User: The target is phytanoyl-CoA dioxygenase domain-containing protein 1.

Target sequence: MQALARSLGLQMPVVLQSMYIFKQPHFGGEVSPHQDASFLYTEPLGRVLGMWIAVEDATLGNGCLWFIPGSHTSGVSRRMIRAPAGSVPCTSFLGSEPIRDNRLFVPTPVRRGTLVLIHGEVVHKSEQNLSDQSRQAYTFHLMEAADTVWSPENWLQPTAELPFPPLYT

Starting minibinder: RLWEFLLKSKKPMSKASLKKYEKVLKEISKRLGTEFKIVKKHERGLLVEDEQGRLRVFIYDKEFNDYMLYFNQ

Predicted complex (target, then binder):
Amino acid sequence: MQALARSLGLQMPVVLQSMYIFKQPHFGGEVSPHQDASFLYTEPLGRVLGMWIAVEDATLGNGCLWFIPGSHTSGVSRRMIRAPAGSVPCTSFLGSEPIRDNRLFVPTPVRRGTLVLIHGEVVHKSEQNLSDQSRQAYTFHLMEAADTVWSPENWLQPTAELPFPPLYT
Amino acid sequence: RLWEFLLKSKKPMSKASLKKYEKVLKEISKRLGTEFKIVKKHERGLLVEDEQGRLRVFIYDKEFNDYMLYFNQ
Repeated sequence: MQALARSLGLQMPVVLQSMYIFKQPHFGGEVSPHQDASFLYTEPLGRVLGMWIAVEDATLGNGCLWFIPGSHTSGVSRRMIRAPAGSVPCTSFLGSEPIRDNRLFVPTPVRRGTLVLIHGEVVHKSEQNLSDQSRQAYTFHLMEAADTVWSPENWLQPTAELPFPPLYT
Repeated sequence: RLWEFLLKSKKPMSKASLKKYEKVLKEISKRLGTEFKIVKKHERGLLVEDEQGRLRVFIYDKEFNDYMLYFNQ
């Protein structure tokens, strides 16, 4: 992972979050169209990179990723922000997700072990898993911390006890 | 923290939901080659502990419609 980040020219990448995604056979639902930077907002934009690793083959039948090519160039359509302390719900959105023509989405089936790089502002989704097989993926979100401001309005915040760890050792 | 956010709900996890979470957790455990112990149960997810004693949040994420095991909490 570090060698790839260096080849991409990242100077001070930090790990924002990492997670294992399990899309259940038959019942794993679609993930509606979104941009990761709506949740992981930085100033300037363009500082967030998703790393998506196929733990199993990702196919049209089990819920592979779909992207709108070129959609990363127009900023984000909405932001999820932390609501004031004590509020219910604890988060809200500034802006709204537009309804997009589904024909703009291009499917990205990949083999097990493939790494898919996801620009923070690219519009992407996945479809329902209609197959008998799970679709599992291991994901990280990186931020280039050099000359970057992590928004204090983001729900996810680092603390002294749980800082965003540097990728480079 | 994500788990602290989940604790604000007062509802316990149903037995049916727990079965679904346990089934998925077992499959993740098999793929990752590590065991998880359930530490706490909540209607919106589980707090689990890996073999190194690290706490992880395991939820069904309604925004993304997937089960997710978060590592950096």

Expert: Every structure and outcome here is a computed prediction, with no experimental confirmation.

User: What does N72→S do to the binder?

Expert: The binder's loop residue N72 rests against target Q17 and hydrogen-bonds to the backbone of L16 and S18. The mutant is a comparable predicted binder, so the starting design remains the incumbent. Serine keeps the Q17 and S18 contacts, suggesting that the bond to L16 is dispensable.

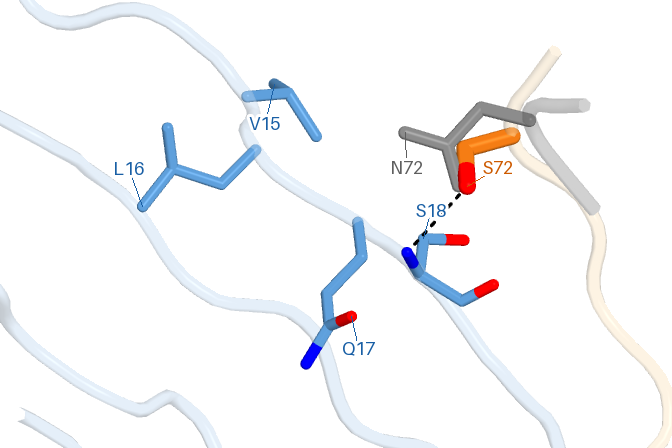
N72→S, with the old side chain gray, the new one orange, and target L16, Q17 and S18 blue. In every panel, a dashed line is a polar contact in that particular model; some don't hold up in repeat predictions, and the text doesn't count them.

User: And Y70→F?

Expert: Y70, on the binder's fourth strand, lies against target M19. Predicted binding is about the same, and the incumbent stays. Phenylalanine still meets M19, so the hydroxyl probably adds little.

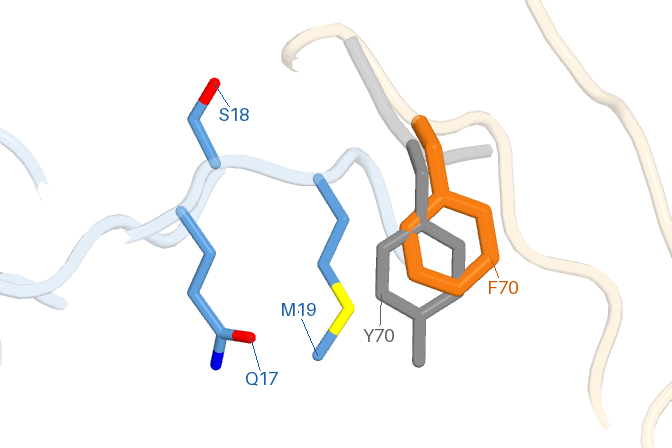
Y70→F beside target Q17, S18 and M19.

User: What about E27→F/L69→N?

Expert: E27, in the binder's second helix, touches target F22, while L69 on the fourth strand pairs backbone to backbone with target Y20. This mutant is a far poorer predicted binder and is dropped. It cannot be placed reliably on the target, so no contacts reveal which mutation is responsible.

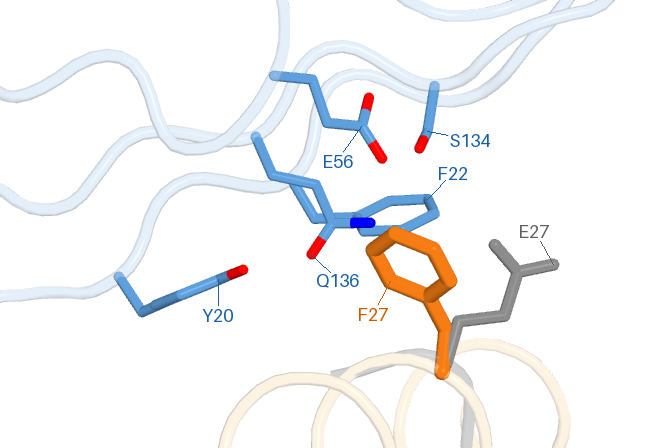
E27→F, overlaid on the incumbent's pose, near target Y20, F22 and E56.

User: How does E63→Q fare?

Expert: E63 sits in a binder loop and only grazes target F39. The mutant is neither a better nor a poorer predicted binder, and is not kept. Glutamine finds no lasting partner, and binder F5 loses contact with target W155. The charge at position 63 seems to matter little.

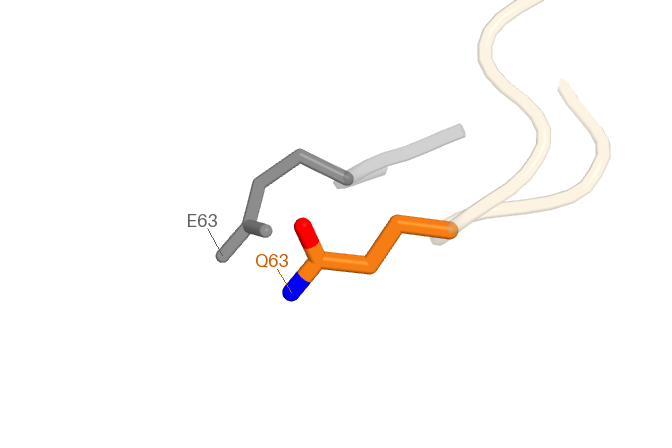
E63→Q, with the earlier binder overlaid on the mutant's pose.

User: What happens with W3→R?

Expert: W3, in the binder's first helix, has no stable contact with the target. The mutation gives a better predicted binder, which becomes the incumbent. R3 lies against target L162, and binder R1 now touches target L156 and hydrogen-bonds to the backbone of Q157 and L162. Binder F5 leaves target W155, but the better-seated N-terminus plausibly outweighs that.

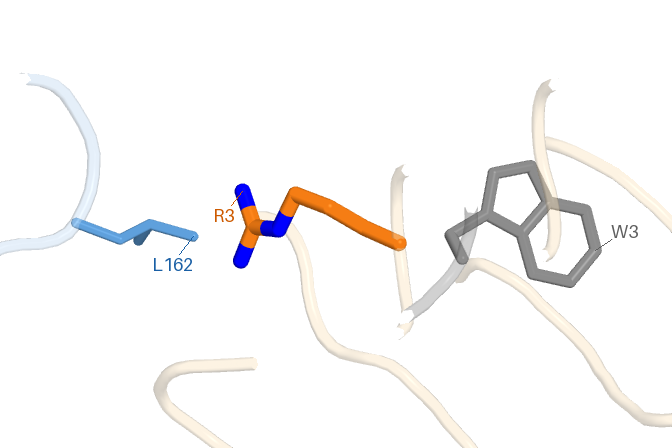
W3→R next to target L162.

User: And I59→V/D66→E?

Expert: I59, on the binder's third strand, has no regular target partner. D66, on the fourth, touches target I21 and forms a salt bridge with K23. The result is an equivalent predicted binder, so neither mutation is retained. V59 stays uninvolved, while E66 adds target V31 and a salt bridge to R135, and binder V24 loses target Q24. Extra contacts evidently need not bring a gain.

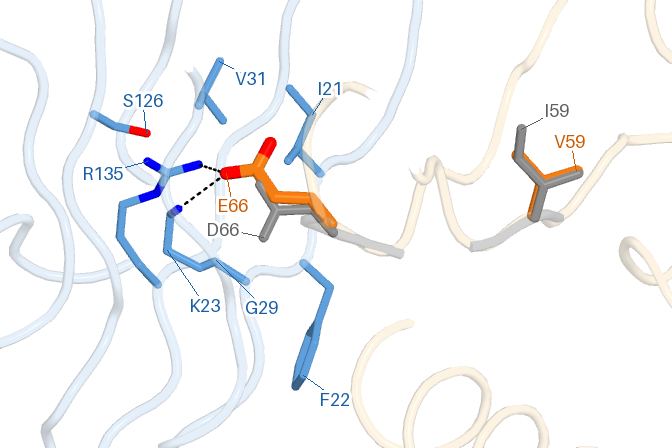
I59→V/D66→E with target I21, K23, V31 and R135.

User: What comes of K20→V/E27→R/R31→K/E63→I?

Expert: In the binder's second helix, K20 makes no lasting contact, E27 touches target F22, and R31 meets target V55 and its backbone, forming a salt bridge with E56 close to the like-charged R112. Binder E63 just brushes target R78.

This is a better predicted binder, and all four mutations carry forward. V20 grazes target Q24, R27 keeps F22, and K31 keeps the salt bridge while losing both the backbone bond and the close approach to R112. Binder I63 and F64 now lie against target F39, though binder V24 loses Q24. Less repulsion and more hydrophobic cover for F39 are plausible reasons, but no single mutation can be credited.

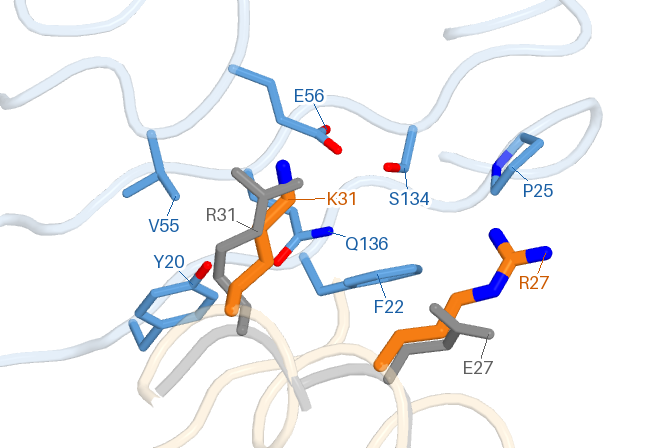
E27→R/R31→K near target F22, V55 and E56.

User: How about L69→Y/F71→Y?

Expert: Binder L69 pairs with the backbone of target Y20. F71, in the following loop, pairs with target S18 and nestles against M19, Y20 and Y138. A far poorer predicted binder results, and the incumbent stands. Those contacts all persist, and Y69 also leans on Y20, so the contacts do not explain the loss.

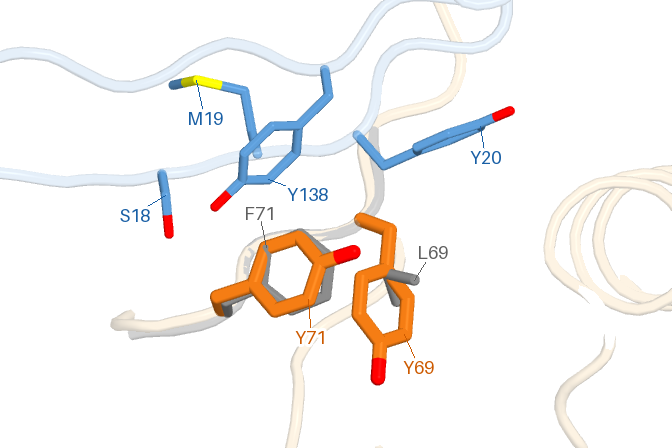
L69→Y/F71→Y with target S18, M19, Y20 and Y138.

User: What does Y70→Q do?

Expert: It replaces the binder ring that rests on target M19. The mutant is a poorer predicted binder and is set aside. Glutamine only skims target S18 and M19. Binder M68 picks up M19, but the N-terminus loses contacts with target W155 and L162. Since phenylalanine is tolerated here, a hydrophobic ring against the methionine is probably what counts.

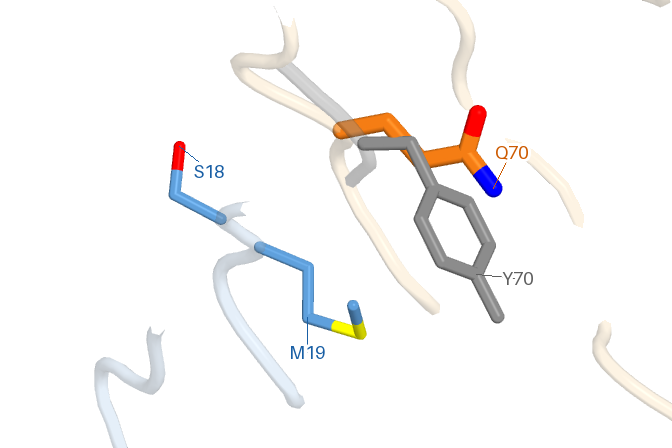
Y70→Q beside target S18 and M19.

User: And R1→Y/I28→L/F64→E/N72→S?

Expert: Binder R1 holds the target loop at L156, Q157 and L162, and I28 in the second helix touches target Y20 and F22. Binder F64 meets target V31, H34 and F39, while N72 contacts target L16 through S18. The combination is a far poorer predicted binder and is discarded. It has no dependable modelled placement. N72→S alone is neutral in the starting design, which casts suspicion on the others, perhaps the charge introduced at a largely hydrophobic patch.

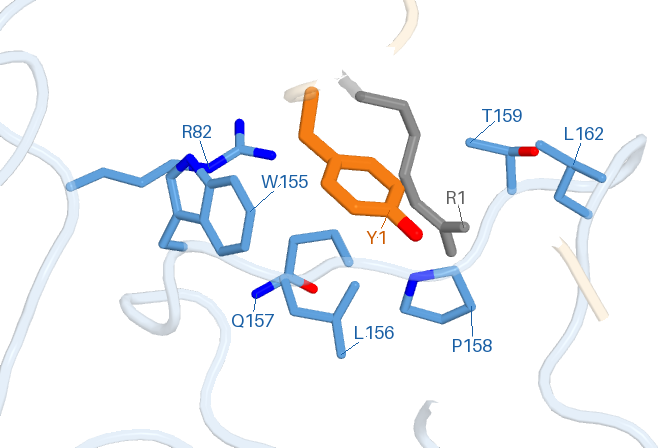
R1→Y near target L156, Q157 and L162.

User: What about F64→L/F71→H?

Expert: These binder loop rings cover separate target patches, F64 at V31, H34 and F39, and F71 at S18, M19, Y20 and Y138. Replacing both makes a far poorer predicted binder, so both stay. L64 reaches only V31, and H71 keeps only its backbone pairing. Binder I63 also loses F39, and N72 its bond to S18. Lost hydrophobic packing is the likely cause, though each mutation's share is unknown.

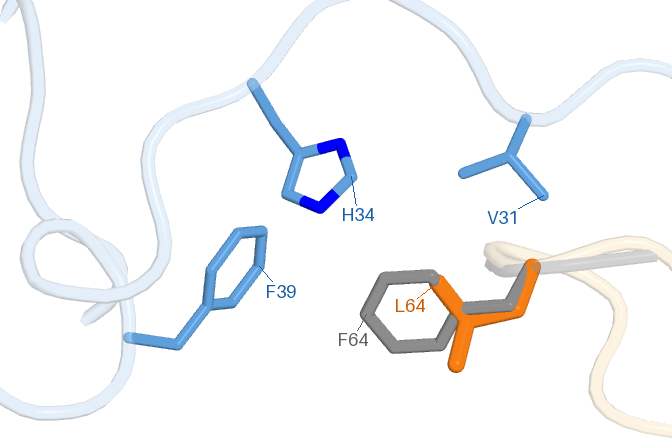
F64→L with target V31, H34 and F39.

User: How does R1→E/R27→F/F71→K/N72→R turn out?

Expert: Binder R1 holds the target's L156 loop, R27 touches target F22, F71 covers the Y20 and Y138 patch, and N72 lies by target Q17. The mutant is a far poorer predicted binder and is not adopted. No trustworthy bound arrangement emerges. Putting lysine against aromatic residues may contribute, but the effects cannot be separated.

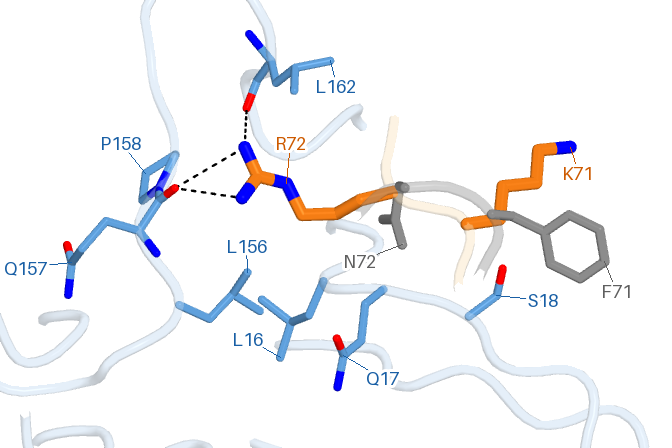
F71→K/N72→R near target L16, Q17 and S18.

User: And L69→Y by itself?

Expert: Binder L69 engages target Y20 through its backbone alone. The single mutant is a far poorer predicted binder, so leucine stays. Tyrosine keeps the pairing and adds contact with Y20, leaving the loss unexplained, although its bulk might disturb the binder's own packing. This mutation could account for the L69→Y/F71→Y result without any harm from F71→Y.

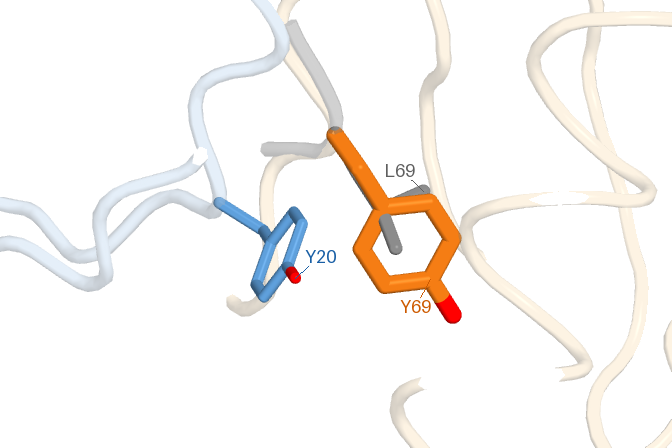
L69→Y beside target Y20.

User: What happens with F5→E/D66→N?

Expert: In the incumbent, F5 of the first helix has no stable target contact, while D66 touches target I21 and forms a salt bridge with K23. The pair yields a better predicted binder and the new incumbent. E5 touches and hydrogen-bonds to target W155. N66 still meets K23 but trades I21 and the salt bridge for a bond to the backbone of target G29, and binder M68 gains target M19. Either new hydrogen bond could underlie the gain.

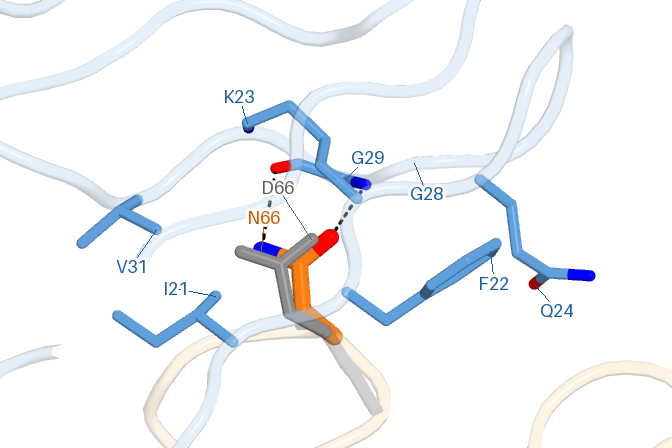
D66→N with target I21, K23 and G29.

User: What about R27→Y/N66→M/L69→M/F71→Y?

Expert: Binder R27 touches target F22, N66 meets K23 and G29, L69 pairs with Y20, and F71 spans S18 to Y20 and Y138. This is a far poorer predicted binder, leaving the incumbent in place. Y27 and M69 preserve the old contacts, while M66 swaps the G29 bond for target I21 and V31. Y71 no longer packs against S18 or M19, and binder N72 slips off target Q17. These losses may contribute, but no mutation is isolated.

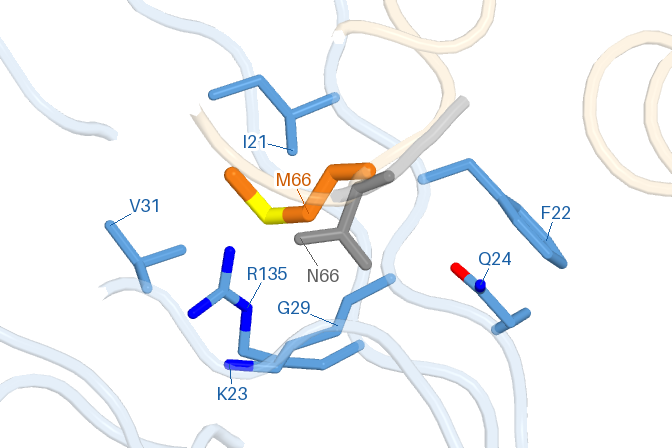
N66→M near target I21, K23, G29 and V31.

User: And I28→M/N66→Y?

Expert: Binder I28 sits against target Y20 and F22, and N66 touches target K23 and bonds to G29. The mutant comes out a far poorer predicted binder and is dropped. M28 keeps both aromatic partners, while Y66 gains target I21 and V31 but loses the G29 bond. The binder's N-terminus also loses contacts with target Q157 and L162. Position 66 may prefer a less bulky, polar residue, though M28 could also be responsible.

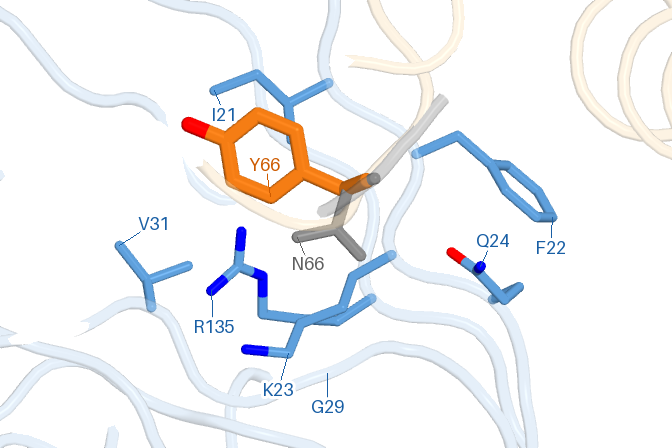
N66→Y near target I21, K23, G29 and V31.

User: How does H42→K/M68→N fare?

Expert: H42, on the binder's first strand, has no regular target partner, whereas M68 on the fourth lies against target M19 and I21. The outcome is a poorer predicted binder, which is not kept. K42 remains uninvolved, and N68 only brushes the target. Binder N66 gains I21, but it and N65 lose their bonds to target G29, and R3 loses target L162. A short polar group probably suits this hydrophobic spot less well, although M68→N is not tested alone.

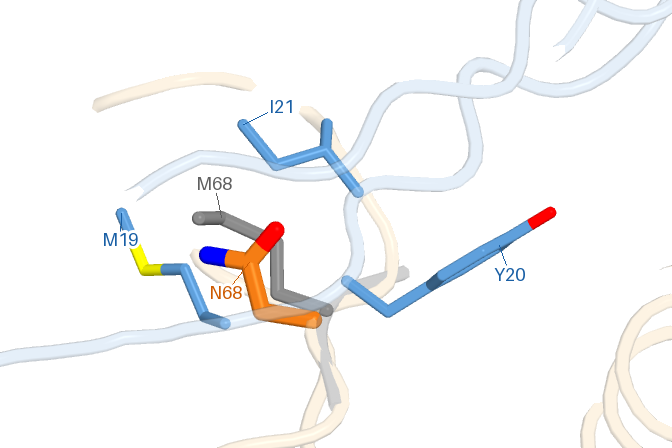
M68→N with target M19, Y20 and I21.

User: Which design is best overall, and what does this target want?

Expert: The incumbent, carrying W3→R/F5→E/K20→V/E27→R/R31→K/E63→I/D66→N, is a far better predicted binder than the start and has a confidently modelled interface.

Its sequence is: RLREELLKSKKPMSKASLKVYEKVLKRISKKLGTEFKIVKKHERGLLVEDEQGRLRVFIYDKIFNNYMLYFNQ

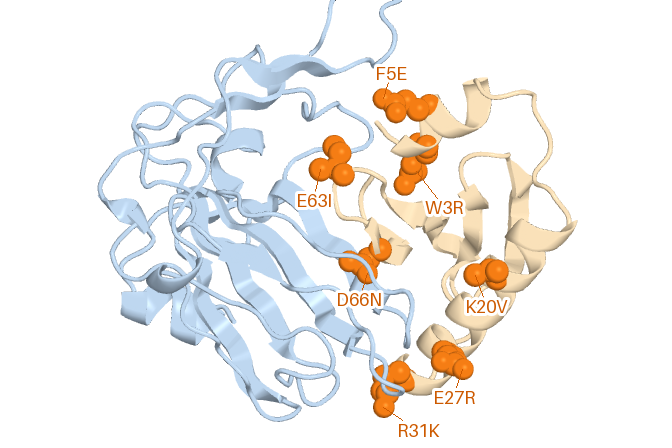
The final complex, with the target pale blue, the binder pale orange and the changed side chains as orange spheres.

The predictions favor a binder strand whose backbone pairs with the target, joining binder positions 65, 67, 69 and 71 to target G29, F22, Y20 and S18. Along it they favor leucine at 69 and an aromatic ring at 70 over target M19. With less certainty, since the evidence comes from combined mutations, they favor methionine at 68, phenylalanine at 71 and a modest polar residue at 66.

Around that strand, the preferred design puts hydrophobic I63 and F64 against target F39, and V24, I28 and L32 over target Y20 and F22, with K31 pairing with target E56. At the N-terminus, arginine at 3 appears to help seat R1 on the target's L162 loop, while E5 bonds to target W155.

The predictions argue against tyrosine at 69 and glutamine at 70 and, more tentatively, against large hydrophobic residues at 66 or polar replacements at 64, 68 and 71.